# Side-chain variants of a nanobody against a carboxymuconolactone decarboxylase-like protein

A helix-borne phenylalanine, met by both the framework and CDR3 of the nanobody (VHH), marked the site examined here. It lay in a hydrophobic patch bordered by acidic residues and arginines. The target was a carboxymuconolactone decarboxylase-like domain-containing protein from the Nitrospinae/Tectomicrobia group.

Target sequence: MPDETRYQKGLANRAKAFGEEGEERRKAFEQASPDFARFVTEEIYGGLYERQGIDPKMREAVILAILCARGMTREFEHHAHAALNLGMAKRELQEIIMVCAYYAGAPHAVGANRASLSVFQERGI

Starting nanobody sequence: QLQLVESGGGLVQAGGSMRLSCAASRNIASFLIGWHRQAPGKQRELVAKIGLLRIGYADSVKGRFTISRDNTKNTVYLQMNSLKVEDTAVYYCAAFSLPEYQIYWGQGTQVTVSS

The predicted pose of the binder on its target:
């Protein structure tokens, strides 16, 4: 089942987005389910993340909006870090949350904003 | 939350066929789905996988097993043909949701292949 080229690209894309904390989560998943963790890395990070239709920063903006709309605050925090790692400016992330306040609703946007403040504080920005 | 329920297991003679079903409690069209099996004393292994972009199989079952899904029924299938005694195992359906970054497991269904 493995596709070694896709897997290696997946590992690289995942590391670029999520850094050391993301690698720890991947390794924990890998220990629990090695073959399925490899599938996820290949399909998502070696597949979806390798598509060229939009750039990585725009992809993260889409993901952030979806996570905000679904009220998934922990996952929003992880992807706020990823967005910043991939070159999104703090102001750009704040603008995304403002859009979400109107299109996803205020309660979810408040949760996303709280997550973003935690991320900014952690990174000293 | 996602609940997965496997069915269709049982006793079958070598060379025979069997179809397993995995019914999901909600729509799983965008999930990464895997059929796993665990034989006594062995580690759990992924034997068939399906995502939006690809379908794949372990070398040990390629050509004999087919994974498919019917999104209108929230169900994933594993068609198993030319069964061997070595295919004897508990078969588990698993689904992974990227937003939650979490794997959901069914309770398993026993498949026993007799010679």

No affinity was measured; all structures and binding outcomes were computed predictions. Residues were numbered sequentially along each chain, without an antibody numbering scheme. Each trial was made on, and compared with, the best design up to that point, called the template.

## 1. Gly51Asp

Gly51Asp added a carboxylate in CDR2, where the glycine had only grazed target Phe39 and Glu43. The variant greatly underperformed the template in silico and could not be placed on the target with confidence. An acid confined between an aromatic ring and another acid would probably suffer both desolvation and repulsion.

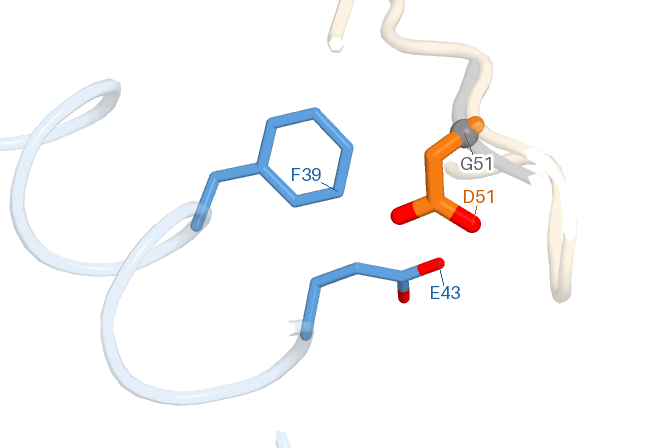
Gly51Asp is shown laid onto the template's pose, with the old residue in gray, the new side chain in orange and target Phe39 and Glu43 in blue. In every panel, a dashed line is a polar contact in that particular model; only those that persist from model to model count as bonds in the text.

## 2. Gly34Tyr

Binder Gly34, in CDR1, was in marginal contact with target Phe36 before the edit Gly34Tyr. The change was predicted to impair binding severely, and no reliable complex emerged. The absence of a side chain may have left room for the target's ring, which a tyrosine would have crowded out.

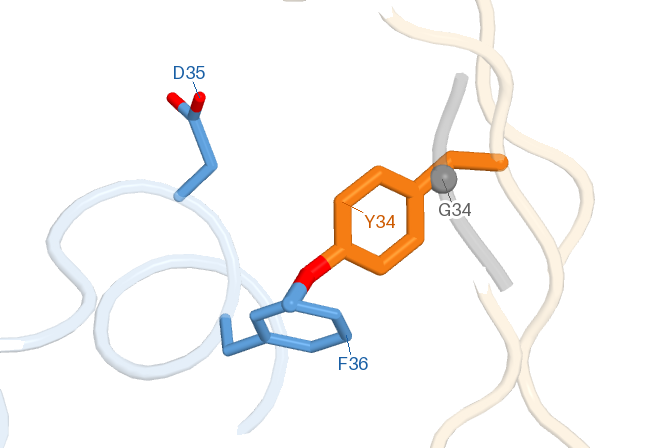
Gly34Tyr is shown beside target Asp35 and Phe36.

## 3. Leu32His

Leu32His replaced a CDR1 leucine that rested against target Phe39, Val40, Glu43 and Ile44. In silico, the variant underperformed by a wide margin, and its position on the target was uncertain. A flat, polar imidazole was presumably a poor substitute for leucine on this mostly nonpolar helix face.

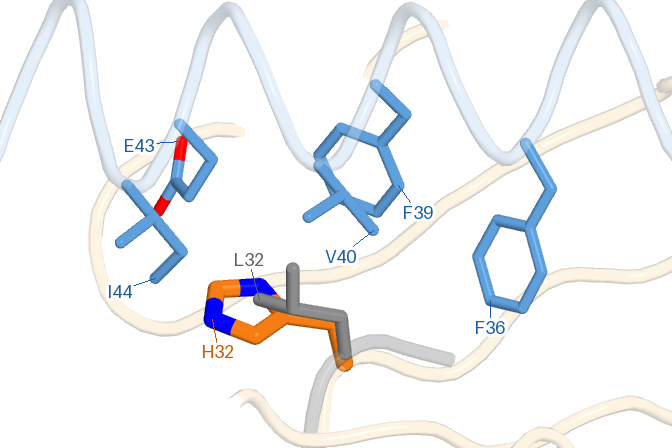
Leu32His is overlaid on the template's pose, among target Phe36, Phe39, Val40, Glu43 and Ile44.

## 4. Tyr101Arg

In CDR3, Tyr101Arg removed a side chain that hydrogen-bonded to target Arg14 and lay against target Phe29. This edit was predicted to impair binding. The arginine formed a hydrogen bond to target Tyr45 but brought its positive charge close to Arg14. Repulsion and the loss of aromatic packing probably outweighed the new bond.

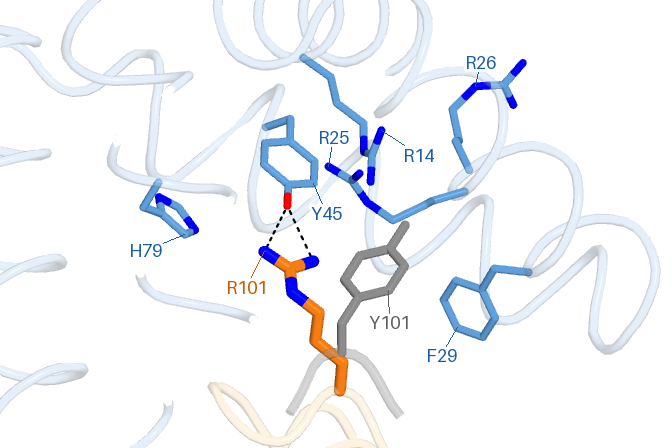
Tyr101Arg is shown with target Arg14, Arg25, Arg26, Phe29, Tyr45 and His79.

## 5. Leu98Gln

Leu98Gln introduced an amide at a CDR3 position where leucine had contacted target Ile44. The variant outperformed the starting design in silico and became the template. Glutamine stayed against Ile44 and added a hydrogen bond to target Tyr45, a plausible source of the gain. Salt bridges from binder Arg54 to target Glu43 and from binder Glu100 to target Arg70 disappeared, suggesting that neither was essential.

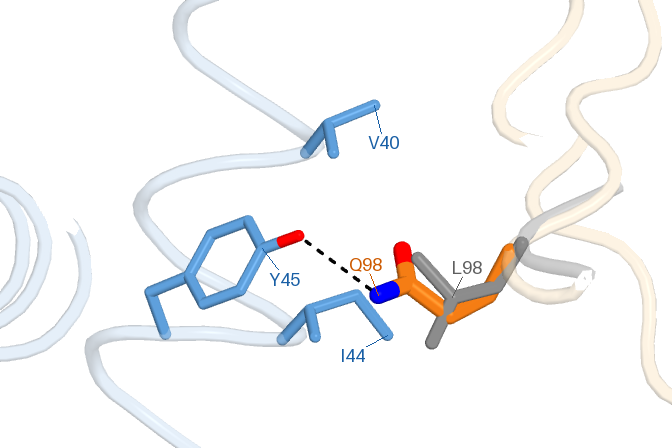
Leu98Gln is shown next to target Val40, Ile44 and Tyr45.

## 6. Ile33Phe and Phe96Leu

This trial combined Ile33Phe in CDR1 with Phe96Leu in CDR3. The isoleucine had only brushed target Phe36 and Phe39, whereas the binder's phenylalanine had nestled among target Phe29, Phe36 and Val40. Together the edits were predicted to impair binding greatly, leaving no dependable pose. Lost aromatic packing at position 96 or added bulk at position 33 could have been responsible, and the trial did not separate them.

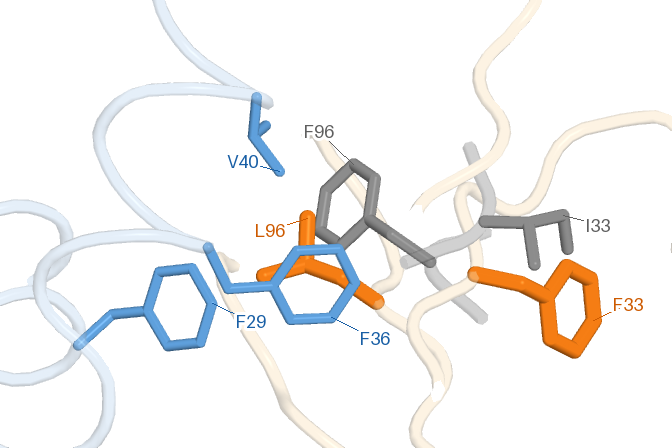
Phe96Leu and Ile33Phe are shown with target Phe29, Phe36 and Val40.

## 7. Gln98Ile

Gln98Ile exchanged the CDR3 glutamine, which touched target Ile44 and hydrogen-bonded to target Tyr45, for a branched hydrocarbon. The variant underperformed in silico, so glutamine was retained. Isoleucine kept the Ile44 contact without the hydrogen bond, and a salt bridge between binder Arg54 and target Asp3 was also lost. Like its isomer leucine, it apparently did not fit well enough to make up for the missing polar contact.

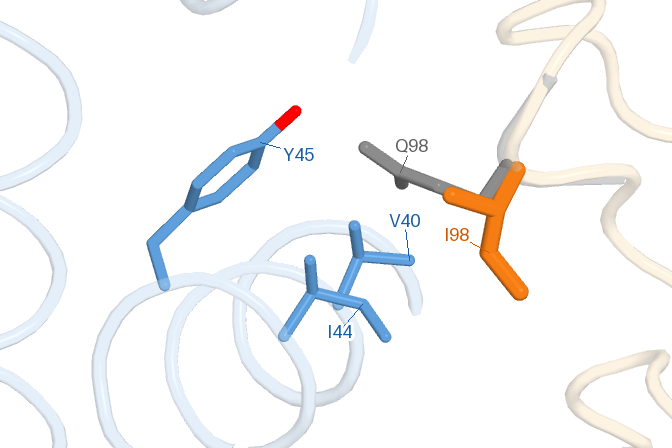
Gln98Ile is shown beside target Val40, Ile44 and Tyr45.

## 8. Leu53Lys

Leu53Lys altered a CDR2 residue that lay against target Glu43 and Gly47 and made a backbone hydrogen bond to Glu43. Predicted binding was essentially unchanged, and the edit was not kept. The lysine found no steady partner. Binder Lys49 lost its salt bridge to target Glu42, and binder Leu46 and Leu52 lost backbone hydrogen bonds. Among the gains, binder Leu32 reached target Phe36 and binder His36 hydrogen-bonded to target Ser33. Either the leucine's contacts mattered little or these shifts offset their loss.

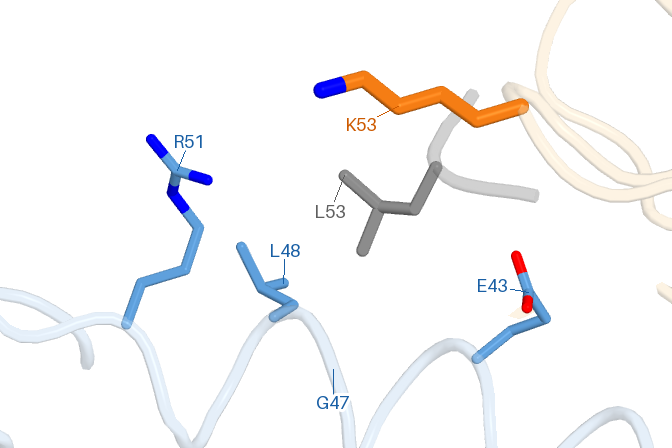
Leu53Lys is shown with target Glu43, Gly47, Leu48 and Arg51.

## 9. Leu53Asn and Ile103Leu

Leu53Asn replaced the same leucine beside target Glu43 and Gly47, while Ile103Leu reshaped a CDR3 side chain touching target Phe29 and Phe36. The pair was predicted to improve binding, and both edits were carried forward. Asn53 made no lasting target contact, and Leu103 met the same rings as before. Binder His36 engaged target Ser33, binder Leu32 traded target Phe39 for Phe36, and polar links to target Asp35 and Glu42 were lost. Leucine may have fitted the rings better, but neither edit was tested alone.

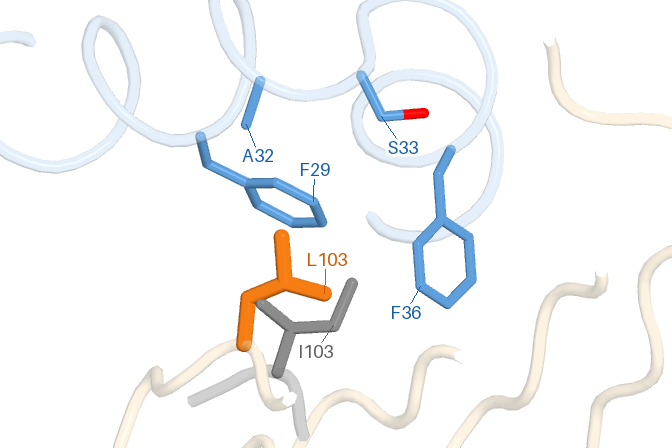
Ile103Leu is shown against target Phe29, Ala32, Ser33 and Phe36.

## 10. Ile50Val and Ala94Ile

Ile50Val shortened a CDR2 residue at the fringe of target Phe39, and Ala94Ile enlarged a CDR3 residue abutting target Phe36. The double variant underperformed the template in silico. Both positions kept their partners, but binder His36 no longer packed against target Ser33 or Phe36. The larger residue at position 94 may have displaced it, although an effect of the valine could not be excluded.

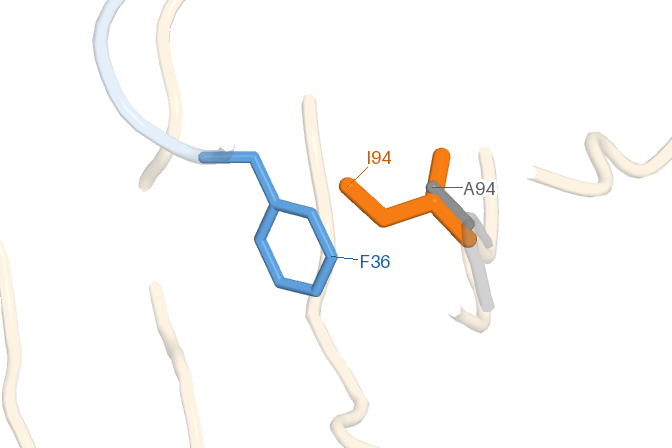
Ala94Ile is shown facing target Phe36.

## 11. Gly51Phe

Gly51Phe placed an aromatic ring where the CDR2 glycine had scarcely reached target Phe39 and Glu43. The edit was predicted to impair binding. The ring contacted both residues and also target Ile44, which binder Leu32 gave up while regaining Phe39. Binder His36 and Arg54 lost packing as well. The added bulk seemed to compete with existing contacts.

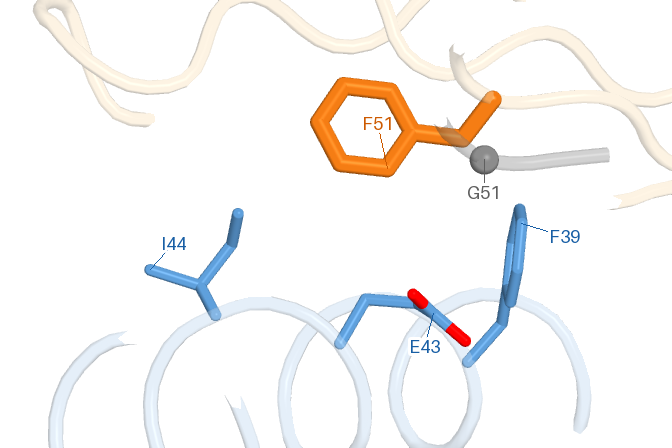
Gly51Phe is shown with target Phe39, Glu43 and Ile44.

## 12. Tyr101Ala

Tyr101Ala truncated the CDR3 tyrosine, which in this template lay along target Arg25 and Arg26. In silico, the variant underperformed. Alanine had no persistent contact with the target, and a new contact between binder Phe96 and target Ile44 evidently did not compensate. A methyl group was probably too short to span the space that the ring had covered.

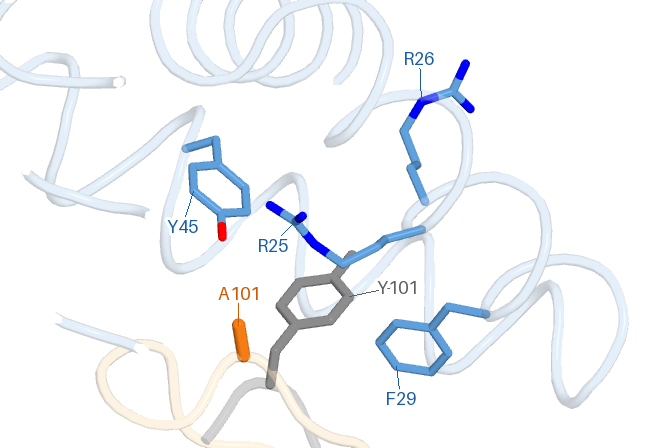
Tyr101Ala is shown near target Arg25, Arg26, Phe29 and Tyr45.

## 13. Gly34Pro

Gly34Pro changed the CDR1 glycine that lightly touched target Phe36. A large loss of binding was predicted, and the complex could not be modelled with confidence. Proline adds bulk, restricts the backbone and removes an amide hydrogen, so it may have obstructed Phe36 or distorted the nanobody itself.

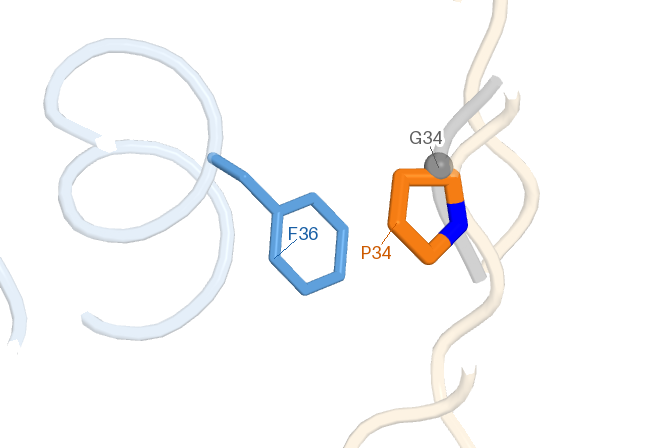
Gly34Pro is shown next to target Phe36.

## 14. Tyr101Leu

Tyr101Leu substituted an aliphatic side chain for the CDR3 ring resting on target Arg25 and Arg26. This variant underperformed the template in silico. The leucine contacted target Phe18 instead, and binder Phe96 again reached target Ile44. Taken with the arginine and alanine results, this suggested that the site preferred tyrosine's broad ring and polar tip to length or hydrophobicity alone.

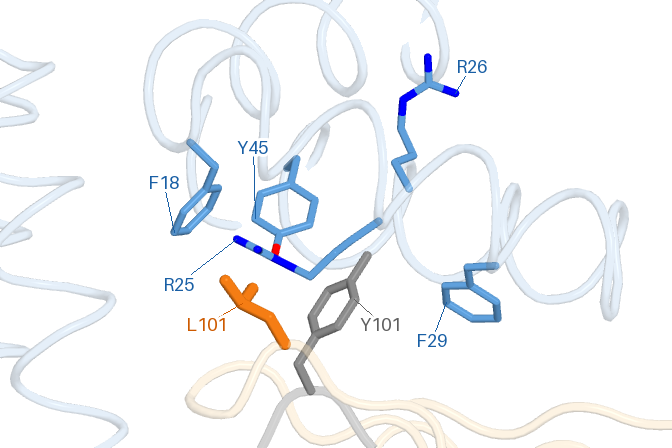
Tyr101Leu is shown among target Phe18, Arg25, Arg26, Phe29 and Tyr45.

## 15. Gly51Ile

Gly51Ile put a branched side chain on the CDR2 position that skimmed target Phe39 and Glu43. The substitution was predicted to impair binding. Isoleucine packed against both residues, but binder Leu32 lost target Glu43, and binder His36 and Arg54 again lost packing. Binder Glu100 also approached the like-charged target Glu75. Since aspartate and phenylalanine had fared poorly too, position 51 probably had little room for a side chain.

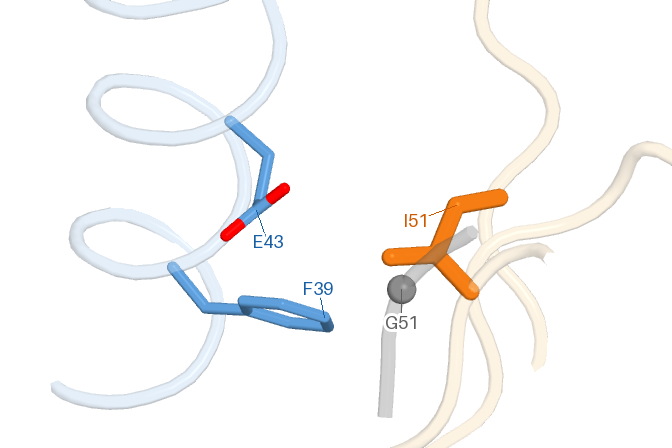
Gly51Ile is shown beside target Phe39 and Glu43.

## 16. Gln98Val

Gln98Val shortened the CDR3 residue that contacted target Ile44 and hydrogen-bonded to target Tyr45. The variant outperformed the template in silico and replaced it. Valine kept only the Ile44 contact. Binder Leu32 regained target Phe39 and binder Leu46 recovered its backbone hydrogen bond to target Asp35, although binder His36 left target Ser33 and binder Glu100 neared target Glu75. The Tyr45 bond was thus dispensable. Compact valine may have let the interface settle in a way that leucine and isoleucine did not, though those were assessed in an earlier background.

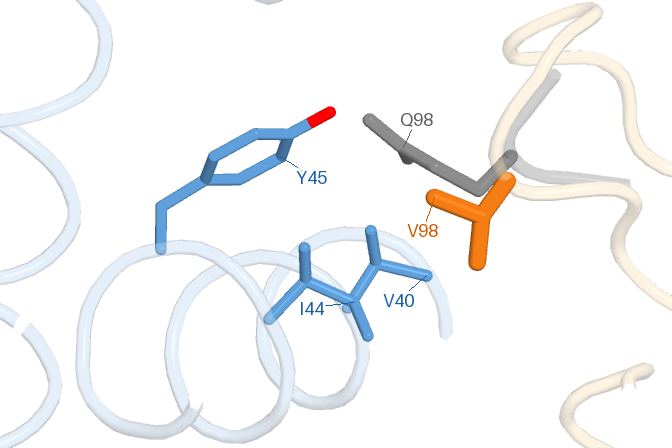
Gln98Val is shown with target Val40, Ile44 and Tyr45.

## 17. Gly34Trp and Pro99Gln

Gly34Trp enlarged the CDR1 glycine bordering target Phe36, and Pro99Gln replaced a CDR3 proline lying against target Met72. The combination was predicted to impair binding severely and gave no trustworthy pose. Given the results with tyrosine and proline at position 34, tryptophan was the likelier cause, but the effect of Pro99Gln remained unknown.

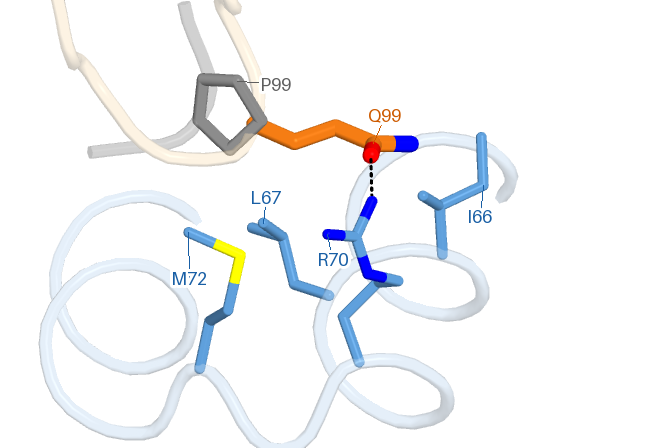
Pro99Gln is shown near target Ile66, Leu67, Arg70 and Met72.

## 18. Phe96Ile

Phe96Ile removed the CDR3 ring seated among target Phe29, Phe36 and Val40. The variant greatly underperformed in silico. Isoleucine still touched both phenylalanines but no longer reached Val40. Binder Leu46 lost its hydrogen bond to target Asp35, and binder Tyr101 lost its packing against target Arg14. A full aromatic ring was probably needed to fill this space, consistent with the earlier variant containing Phe96Leu.

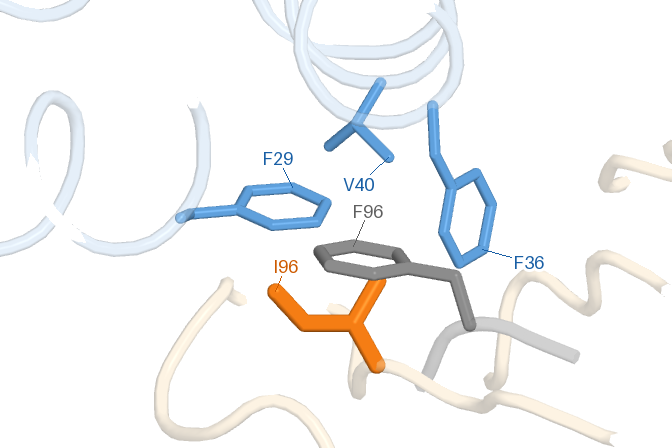
Phe96Ile is shown among target Phe29, Phe36 and Val40.

## The resulting design and the target's preferences

The best design overall came from trial 16 and differed from the start by Leu53Asn, Leu98Val and Ile103Leu. It far outperformed the starting design in silico, and its interface was predicted with confidence.

Final nanobody sequence: QLQLVESGGGLVQAGGSMRLSCAASRNIASFLIGWHRQAPGKQRELVAKIGLNRIGYADSVKGRFTISRDNTKNTVYLQMNSLKVEDTAVYYCAAFSVPEYQLYWGQGTQVTVSS

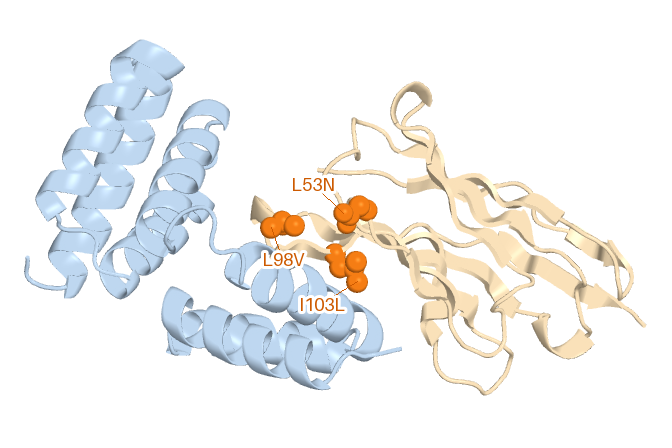
The whole final complex is shown with the target in pale blue, the binder in pale orange and the side chains that differ from the start as orange spheres.

The predictions favored close nonpolar coverage of target Phe29, Phe36, Phe39, Val40 and Ile44. On the binder, this rested on aliphatic Leu32 across the helix face and aromatic Phe96 among the target's rings. Tyrosine was preferred at position 101, where it finally hydrogen-bonded to target Arg14 and also contacted target Arg25, Arg26, Phe29 and Tyr45. Position 98 did best with a small valine, followed by glutamine. Leu103 was favored in combination with Asn53, although position 53 itself needed no steady target contact.

The predictions disfavored replacing binder Gly34 or Gly51, particularly with an acid at position 51, and also disfavored histidine at position 32 or loss of the ring at 96 or 101. Extra bulk at position 94 was suspect, though never tested alone. Several peripheral salt bridges and hydrogen bonds were lost in designs with better predicted binding, so the fit of the hydrophobic core appeared to matter more than the accumulation of contacts.